Biochemist: The target is a CRM domain-containing protein from the Asgard group.

Its sequence is MSKKLKKRLEKQLAQKWHEKADVNIGKKGISAGVVGEIDRRLEEQALIKIKFLQNFLTEDFSQAIQQLVKKTNSQLVEKRGKTVILYRAKQQQERAKSF

The starting nanobody, numbered sequentially, is EVKLVESGGGLVQPGGSLRLSCAASGSLSIFIAVGWYRQTPGKQRDLVADIIMTGSINYGDSVKGRFTISRDNTKNTVYLQMNSLKPEDTAVYYCYGVDVRGVTYWGQGTQVTVSS

A model of the two together, with the target as the first chain:
């Protein structure tokens, strides 16, 4: 990976970490409703930030993340505490209109 | 193990068009960045175009307005549409992808020759 590309990717992740979480997961857990919301957000923006709230009950947080990734057909990019960034490439991406 | 294989290169007259394809042997959706570099003999590889995880696209200055990158995850393919080709575009074109762990995958390259 080139230094220029690495820097661009790192800037995008840093910006995402400073933004408000796109989806919060609380005591309802990884429900069909939460999965649907995440799916919709991933279709709008391929990179999303998800926060697991303190009222989210789990015995194994790593397993919960794996379940979430599988149900949303996404990939874990980065994890910091109870917050994760997920990625799912859109089905088809076109060239941006402006250069 | 994911392999990238370029195709669509060849000989074309100035002003012509070519479309390059880069087929992934696995899922293209594993990549947070995909793109094209080119290399002329005796020179370093130059960025042609890439698409990063946010959908942001970057083009090399010499190809802006003439080349268009796209990806189709259902076909596991990255494309480069090259219009208004010039002799200066003559190079080996390499496809690449970067996964979520930062691992870079390169294709073997396809020759593009723009000549009368």
């Amino acid at each position: 990976m080139s230094k220029k590309l690495k820097k661009r990717l790192e800037k995008q992740l840093a910006q995402k970490w400073h933004e408000k979480a796109d989806v919060n997961i609380g005591k309802k857990g990884i429900s069909a409703g939460v999965v649907g919301e995440i799916d919709r957000r991933l279709e709008e923006q391929a990179l999303i930030k998800i926060k697991f709230l303190q009222n989210f009950l789990t015995e194994d947080f790593s397993q919960a993340i794996q379940q979430l990734v599988k149900k949303t057909n996404s990939q874990l990019v980065e994890k910091r505490g109870k917050t994760v960034i997920l990625y799912r490439a859109k089905q088809q991406q076109e060239r941006a209109k402006s250069f | 193990e994911v392999k990238l294989v370029e195709s669509g290169g060849g000989l074309v007259q100035p002003g012509g068009s070519l479309r390059l394809s880069c087929a992934a042997s696995g899922s293209l959706s594993i990549f947070i960045a995909v793109g094209w570099y080119r290399q002329t003999p005796g020179k370093q590889r130059d960025l042609v175009a890439d698409i990063i995880m946010t959908g942001s696209i970057n083009y090399g200055d010499s190809v802006k307005g003439r080349f268009t990158i796209s990806r189709d995850n259902t076909k596991n393919t990255v494309y480069l549409q090259m219009n208004s080709l010039k002799p200066e575009d003559t190079a080996v074109y390499y496809c690449y992808g970067v996964d979520v762990r930062g691992v870079t995958y390169w294709g073997q390259g396809t020759q593009v020759t723009v000549s009368s």

Structural biologist: All structures and binding outcomes here are predictions from modeled complexes, not measurements.

Biochemist: The first variant is M53W+V100T+R101L+T104I. In CDR2, M53 nestles against target L9, L13, L47 and Y87. In CDR3, V100 meets target Q75, T104 hydrogen-bonds to target M1's backbone, and R101 has no lasting partner. Is the variant predicted to bind less well than the starting design?

Structural biologist: Yes, weaker binding is predicted, with no reliable pose. Tryptophan may be too bulky for methionine's niche, but any of the mutations could be responsible.

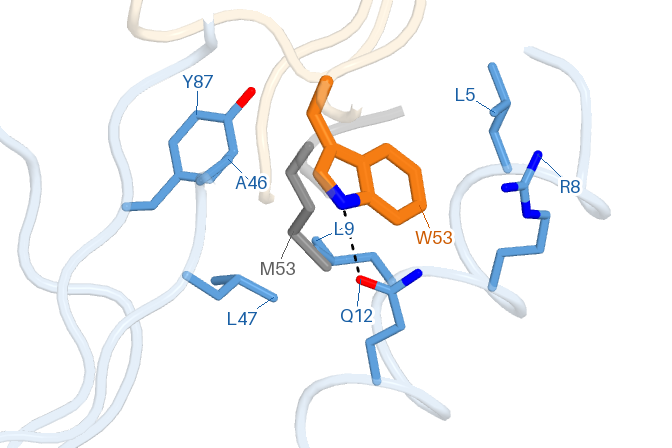
M53W near target L9, L47 and Y87, with the old side chain gray, the new one orange and target residues blue. Only one of the repeated predictions is pictured each time, with dashes for its possible hydrogen bonds; the discussion ignores those that don't recur across predictions.

Biochemist: CDR1's A33 rests against target L5. Is A33I predicted to make the binder stick better?

Structural biologist: No, predicted binding is far worse, and no trustworthy pose emerges. A branched side chain probably cannot fit so close to the target's helix.

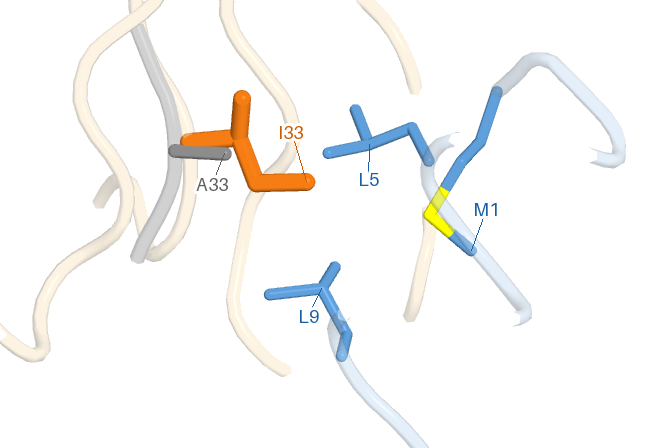
A33I laid onto the earlier pose, near target M1, L5 and L9.

Biochemist: In CDR2, D50 forms a salt bridge with target R8, which N58 also touches, while V100 meets target Q75. How should D50G+N58Q+V100F rank?

Structural biologist: Far below the baseline in predicted binding, with placement uncertain. Losing the acid opposite R8 is a plausible cause, though it isn't isolated.

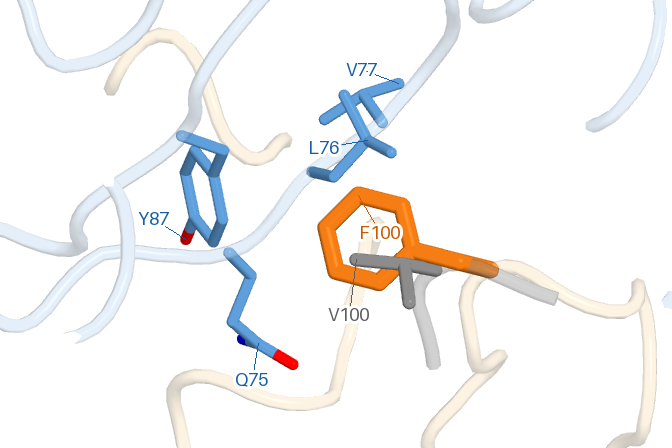
V100F laid onto the earlier pose, near target Q75, V77 and Y87.

Biochemist: CDR3's V98 grazes target M1 and L5. Is V98W an improvement or a regression?

Structural biologist: A large predicted regression, again without a dependable pose. Light contact apparently doesn't mean there is room for tryptophan.

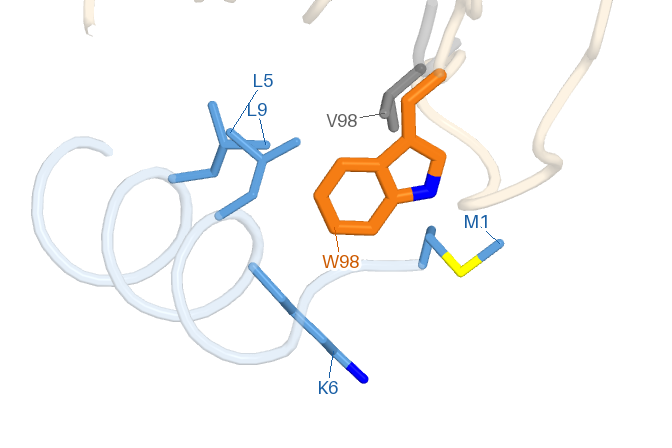
V98W near target M1, L5 and L9.

Biochemist: CDR1's S29 makes a backbone hydrogen bond to target Q75. Is S29R expected to bind less well?

Structural biologist: No, better binding is expected, and it becomes the baseline. Arginine forms a salt bridge with target E43, hydrogen-bonds to A89's backbone and lies along A89 and Q91. That reach seems to outweigh the like charge of nearby target R88.

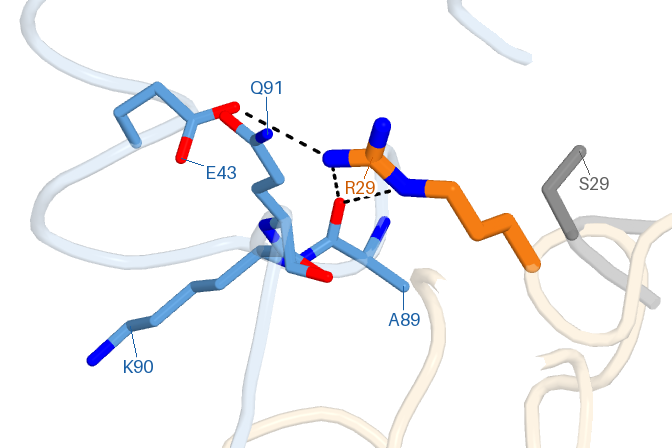
S29R with target E43, A89 and Q91.

Biochemist: In CDR2, S56 skims target R8 and Q12, and N58 leans on R8. Does S56E+N58G strengthen predicted binding?

Structural biologist: Yes, predicted binding improves, and both carry forward. E56 pairs with target R8 and hydrogen-bonds to Q12, while G58 hardly reaches R8. Another acid beside that arginine probably helps, though glycine may contribute.

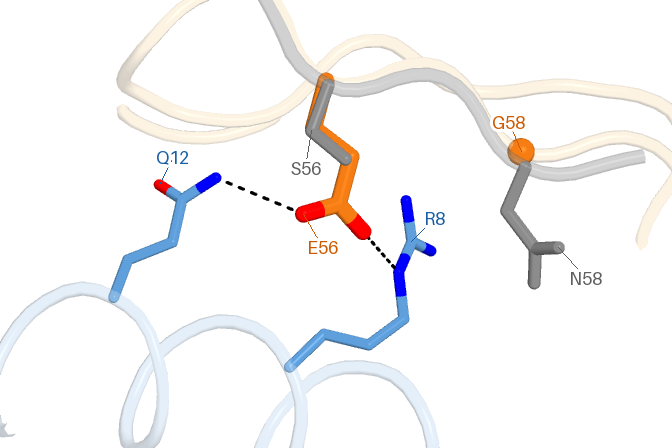
S56E+N58G with target R8 and Q12.

Biochemist: Where does R29F rank, replacing the arginine that engages target E43, A89 and Q91?

Structural biologist: Far below the baseline, by prediction. Phenylalanine touches target A89 and makes a backbone hydrogen bond to Q75, but loses the salt bridge. An aromatic ring seems ill-suited to this polar patch.

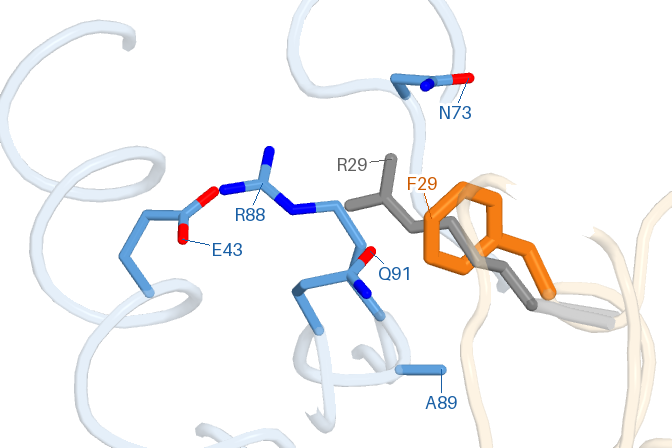
R29F near target E43, R88 and A89.

Biochemist: E56 engages target R8 and Q12, and CDR3's Y96 only brushes target L5. Is E56R+Y96F a gain or a loss?

Structural biologist: A predicted loss. F96 settles against target L5, but R56 scarcely contacts R8 or Q12. Replacing attraction to R8 with repulsion is the likelier cause.

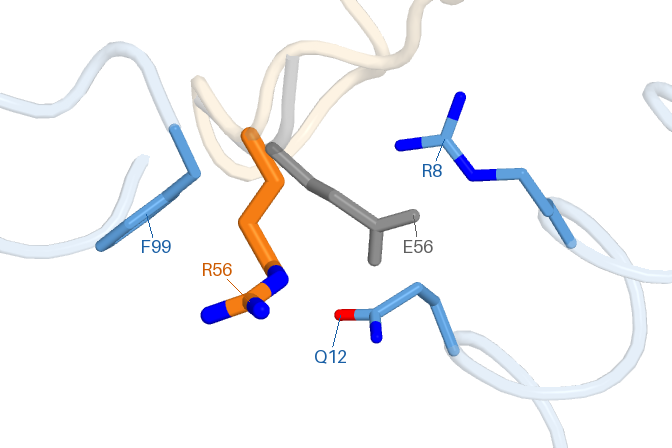
E56R near target R8, Q12 and F99.

Biochemist: R29S+Y59L changes the partner of target E43 and a CDR2 tyrosine that grazes target A96. Is weaker binding predicted?

Structural biologist: No, comparable binding is predicted, so the baseline stays. Serine loses the salt bridge, while L59 meets target F99. That hydrophobic contact might compensate, since serine compared unfavorably with arginine earlier.

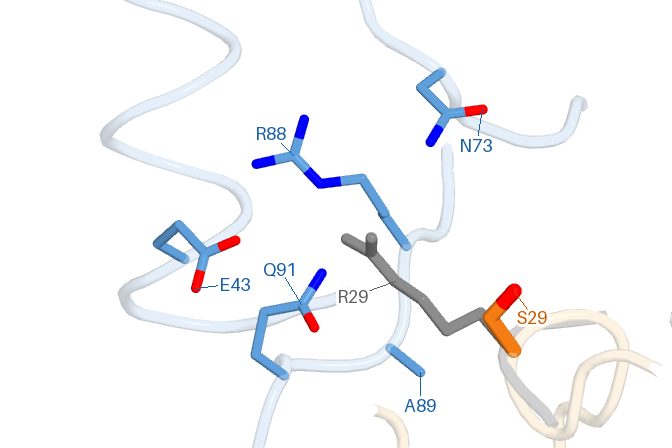
R29S near target E43, A89 and Q91.

Biochemist: Next is I32L+G55D+D99R+R101L. CDR1's I32 sits against target L9 and Y87, while G55 in CDR2 and D99 and R101 in CDR3 lack stable contacts. Is the binder expected to hold on better?

Structural biologist: Yes, predicted binding improves, making this the baseline. L32 contacts target V77 and Y87, and L101 also reaches V77. R99 brushes target Q75, and D55 remains unengaged. Covering the hydrophobic strand surface may help, but no mutation can take sole credit.

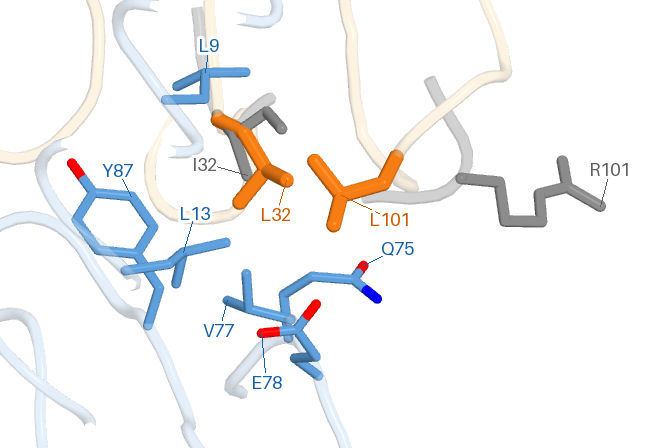
I32L+R101L near target L13, V77 and Y87.

Biochemist: How does R29S+I30G+I52V+M53F rank? R29 pairs with target E43, and CDR1's I30 touches target S74 and Q75. CDR2's I52 lies against target R8 and L9, and M53 fills the niche around target L13 and L47.

Structural biologist: Far below the baseline in the predictions. The pose moves, G30 keeps little contact, V52 meets target L5, and F53 misses L13 and L47. Binder R29's salt bridge is gone, as is D50's. Several anchors seem disturbed together.

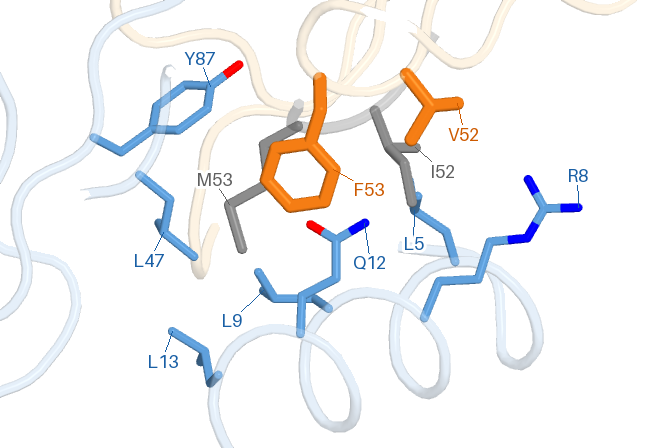
M53F+I52V near target L5, L9, L13 and Y87.

Biochemist: R99 only skims target Q75. Is R99S an improvement or a regression?

Structural biologist: A predicted regression. Serine finds no partner, and binder I30 loses target S74 and Q75, while R29 loses its backbone pairing with A89. Arginine may support CDR1 indirectly, as its own contact explains little.

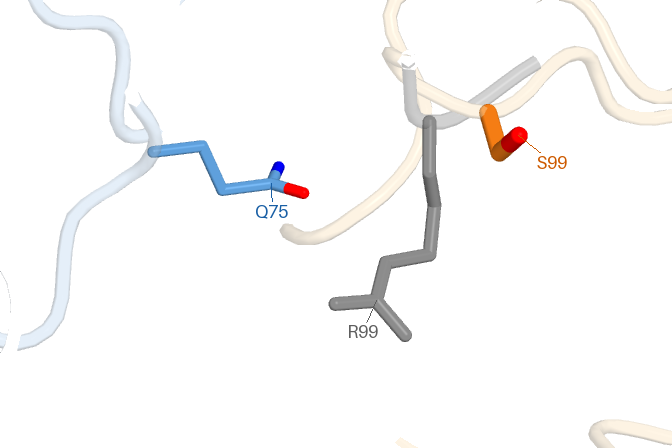
R99S near target Q75.

Biochemist: I52 lies against target R8 and L9, and Y96 against target L5. Is I52F+Y96R expected to bind less well?

Structural biologist: Yes, much weaker binding is expected, with no credible pose. Phenylalanine could crowd the helix, or arginine could be unwelcome beside target L5.

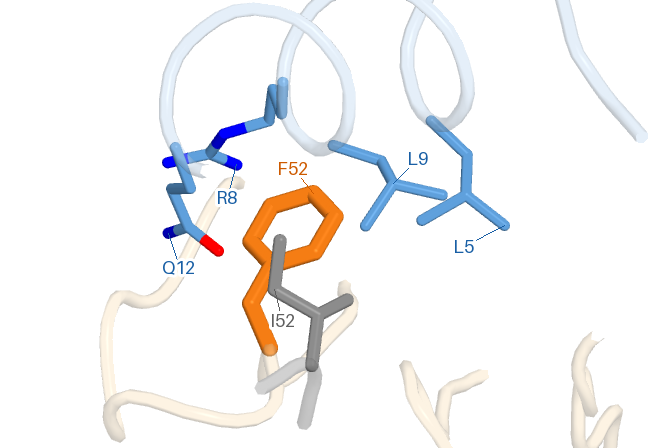
I52F near target L5, R8 and L9.

Biochemist: I30 touches target S74 and Q75, L32 meets target V77 and Y87, and F31 and V100 graze target Y87 and Q75, respectively. Is I30F+F31Y+L32N+V100L predicted to bind better?

Structural biologist: No, predicted binding stays roughly level, and the baseline stands. F30 spreads over target N73, S74 and R88, Y31 makes a backbone hydrogen bond to Y87, N32 hydrogen-bonds to Q75, and L100 leans on Q75. Binder M53 loses target Q12 and L13, so gains and losses may cancel.

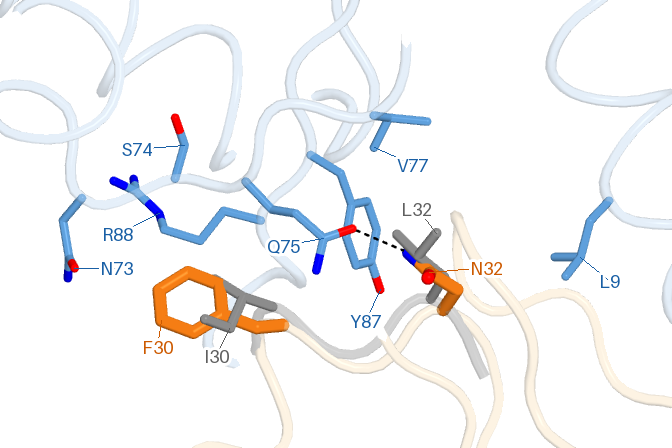
I30F+L32N near target S74, Q75, V77 and Y87.

Biochemist: Where does R29G+I30T+Y59F rank? R29 engages target E43 and Q91, I30 meets target S74 and Q75, and Y59 now has no regular partner.

Structural biologist: Below the baseline, by prediction. T30 keeps those contacts and F59 adds none, but G29 retains only backbone pairing with target A89. Losing arginine's side chain probably explains the drop.

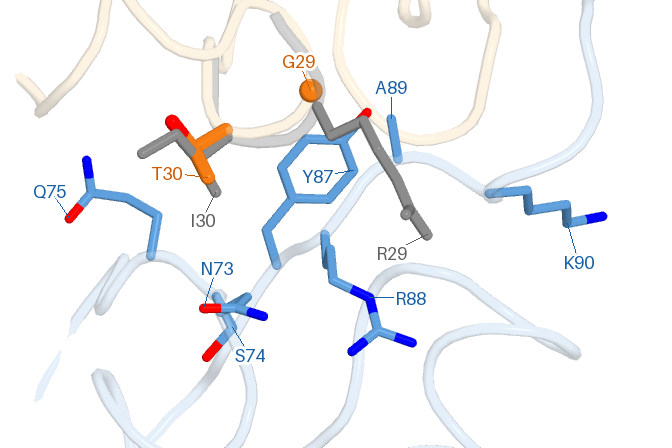
R29G+I30T near target S74, Q75 and A89.

Biochemist: R29 pairs with target E43, Y96 touches target L5, and L101 touches target V77. Is R29F+Y96H+L101W a step forward or back?

Structural biologist: A large predicted step back. The pose changes, and none of the new residues holds a contact. R29F was already damaging alone, so the others' effects are unclear.

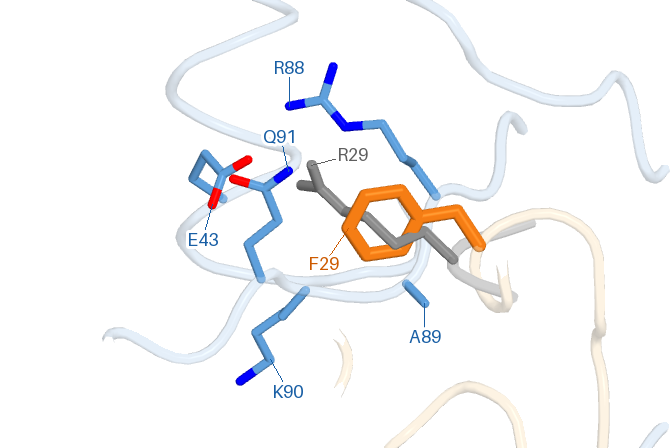
R29F near target E43, A89 and Q91.

Biochemist: In CDR3, V98 touches target M1, T104 hydrogen-bonds to its backbone, and V100 grazes target Q75. Is V98L+V100T+T104S predicted to bind less well than the baseline?

Structural biologist: No, better binding is predicted, and all are kept. L98 still meets target M1, T100 still grazes Q75, and S104 loses the hydrogen bond. The contacts don't explain the gain.

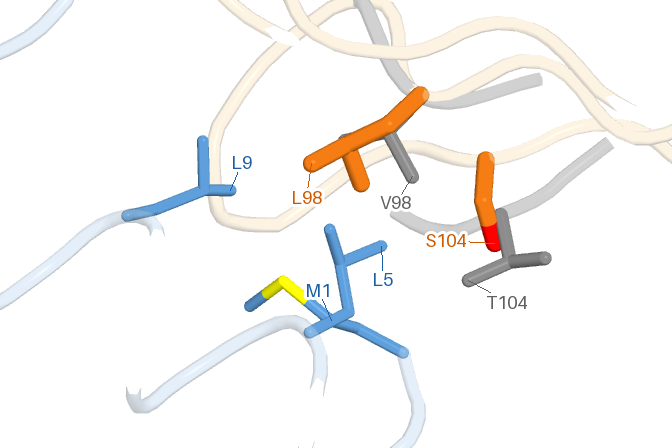
V98L+T104S near target M1, L5 and L9.

Biochemist: Which design is best overall?

Structural biologist: That last variant, with a confidently modeled interface and far better predicted binding than the start. It carries S29R+I32L+G55D+S56E+N58G+V98L+D99R+V100T+R101L+T104S.

Its sequence is EVKLVESGGGLVQPGGSLRLSCAASGSLRIFLAVGWYRQTPGKQRDLVADIIMTDEIGYGDSVKGRFTISRDNTKNTVYLQMNSLKPEDTAVYYCYGLRTLGVSYWGQGTQVTVSS

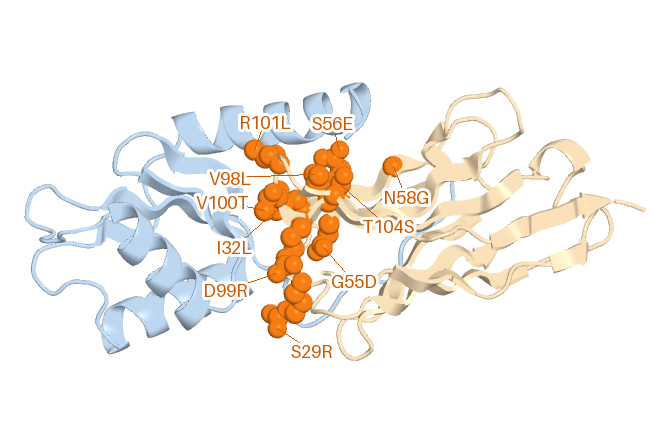
The final complex, with the target pale blue, the binder pale orange and side chains that differ from the start as orange spheres.

Biochemist: What does this target want from a binder?

Structural biologist: The predictions favor a snug hydrophobic center flanked by complementary charges. Flexible methionine at binder 53 fits among target L9, L13, L47, V77 and Y87. Around it, alanine at 33, isoleucine at 52 and tyrosine at 96 cover target L5, while leucines at 32, 98 and 101 meet target Y87, M1 and L13, respectively.

Acids at binder 50 and 56 suit target R8. Arginine at 29 reaches target E43, and arginine at 99, whose backbone finally hydrogen-bonds to target Q75, is preferred over serine.

The clearest things to avoid are isoleucine at 33, tryptophan at 98 and phenylalanine at 29. The predictions also discourage aromatics at 52 or 53 and removing the acids facing target R8, though that evidence comes only from combined mutations.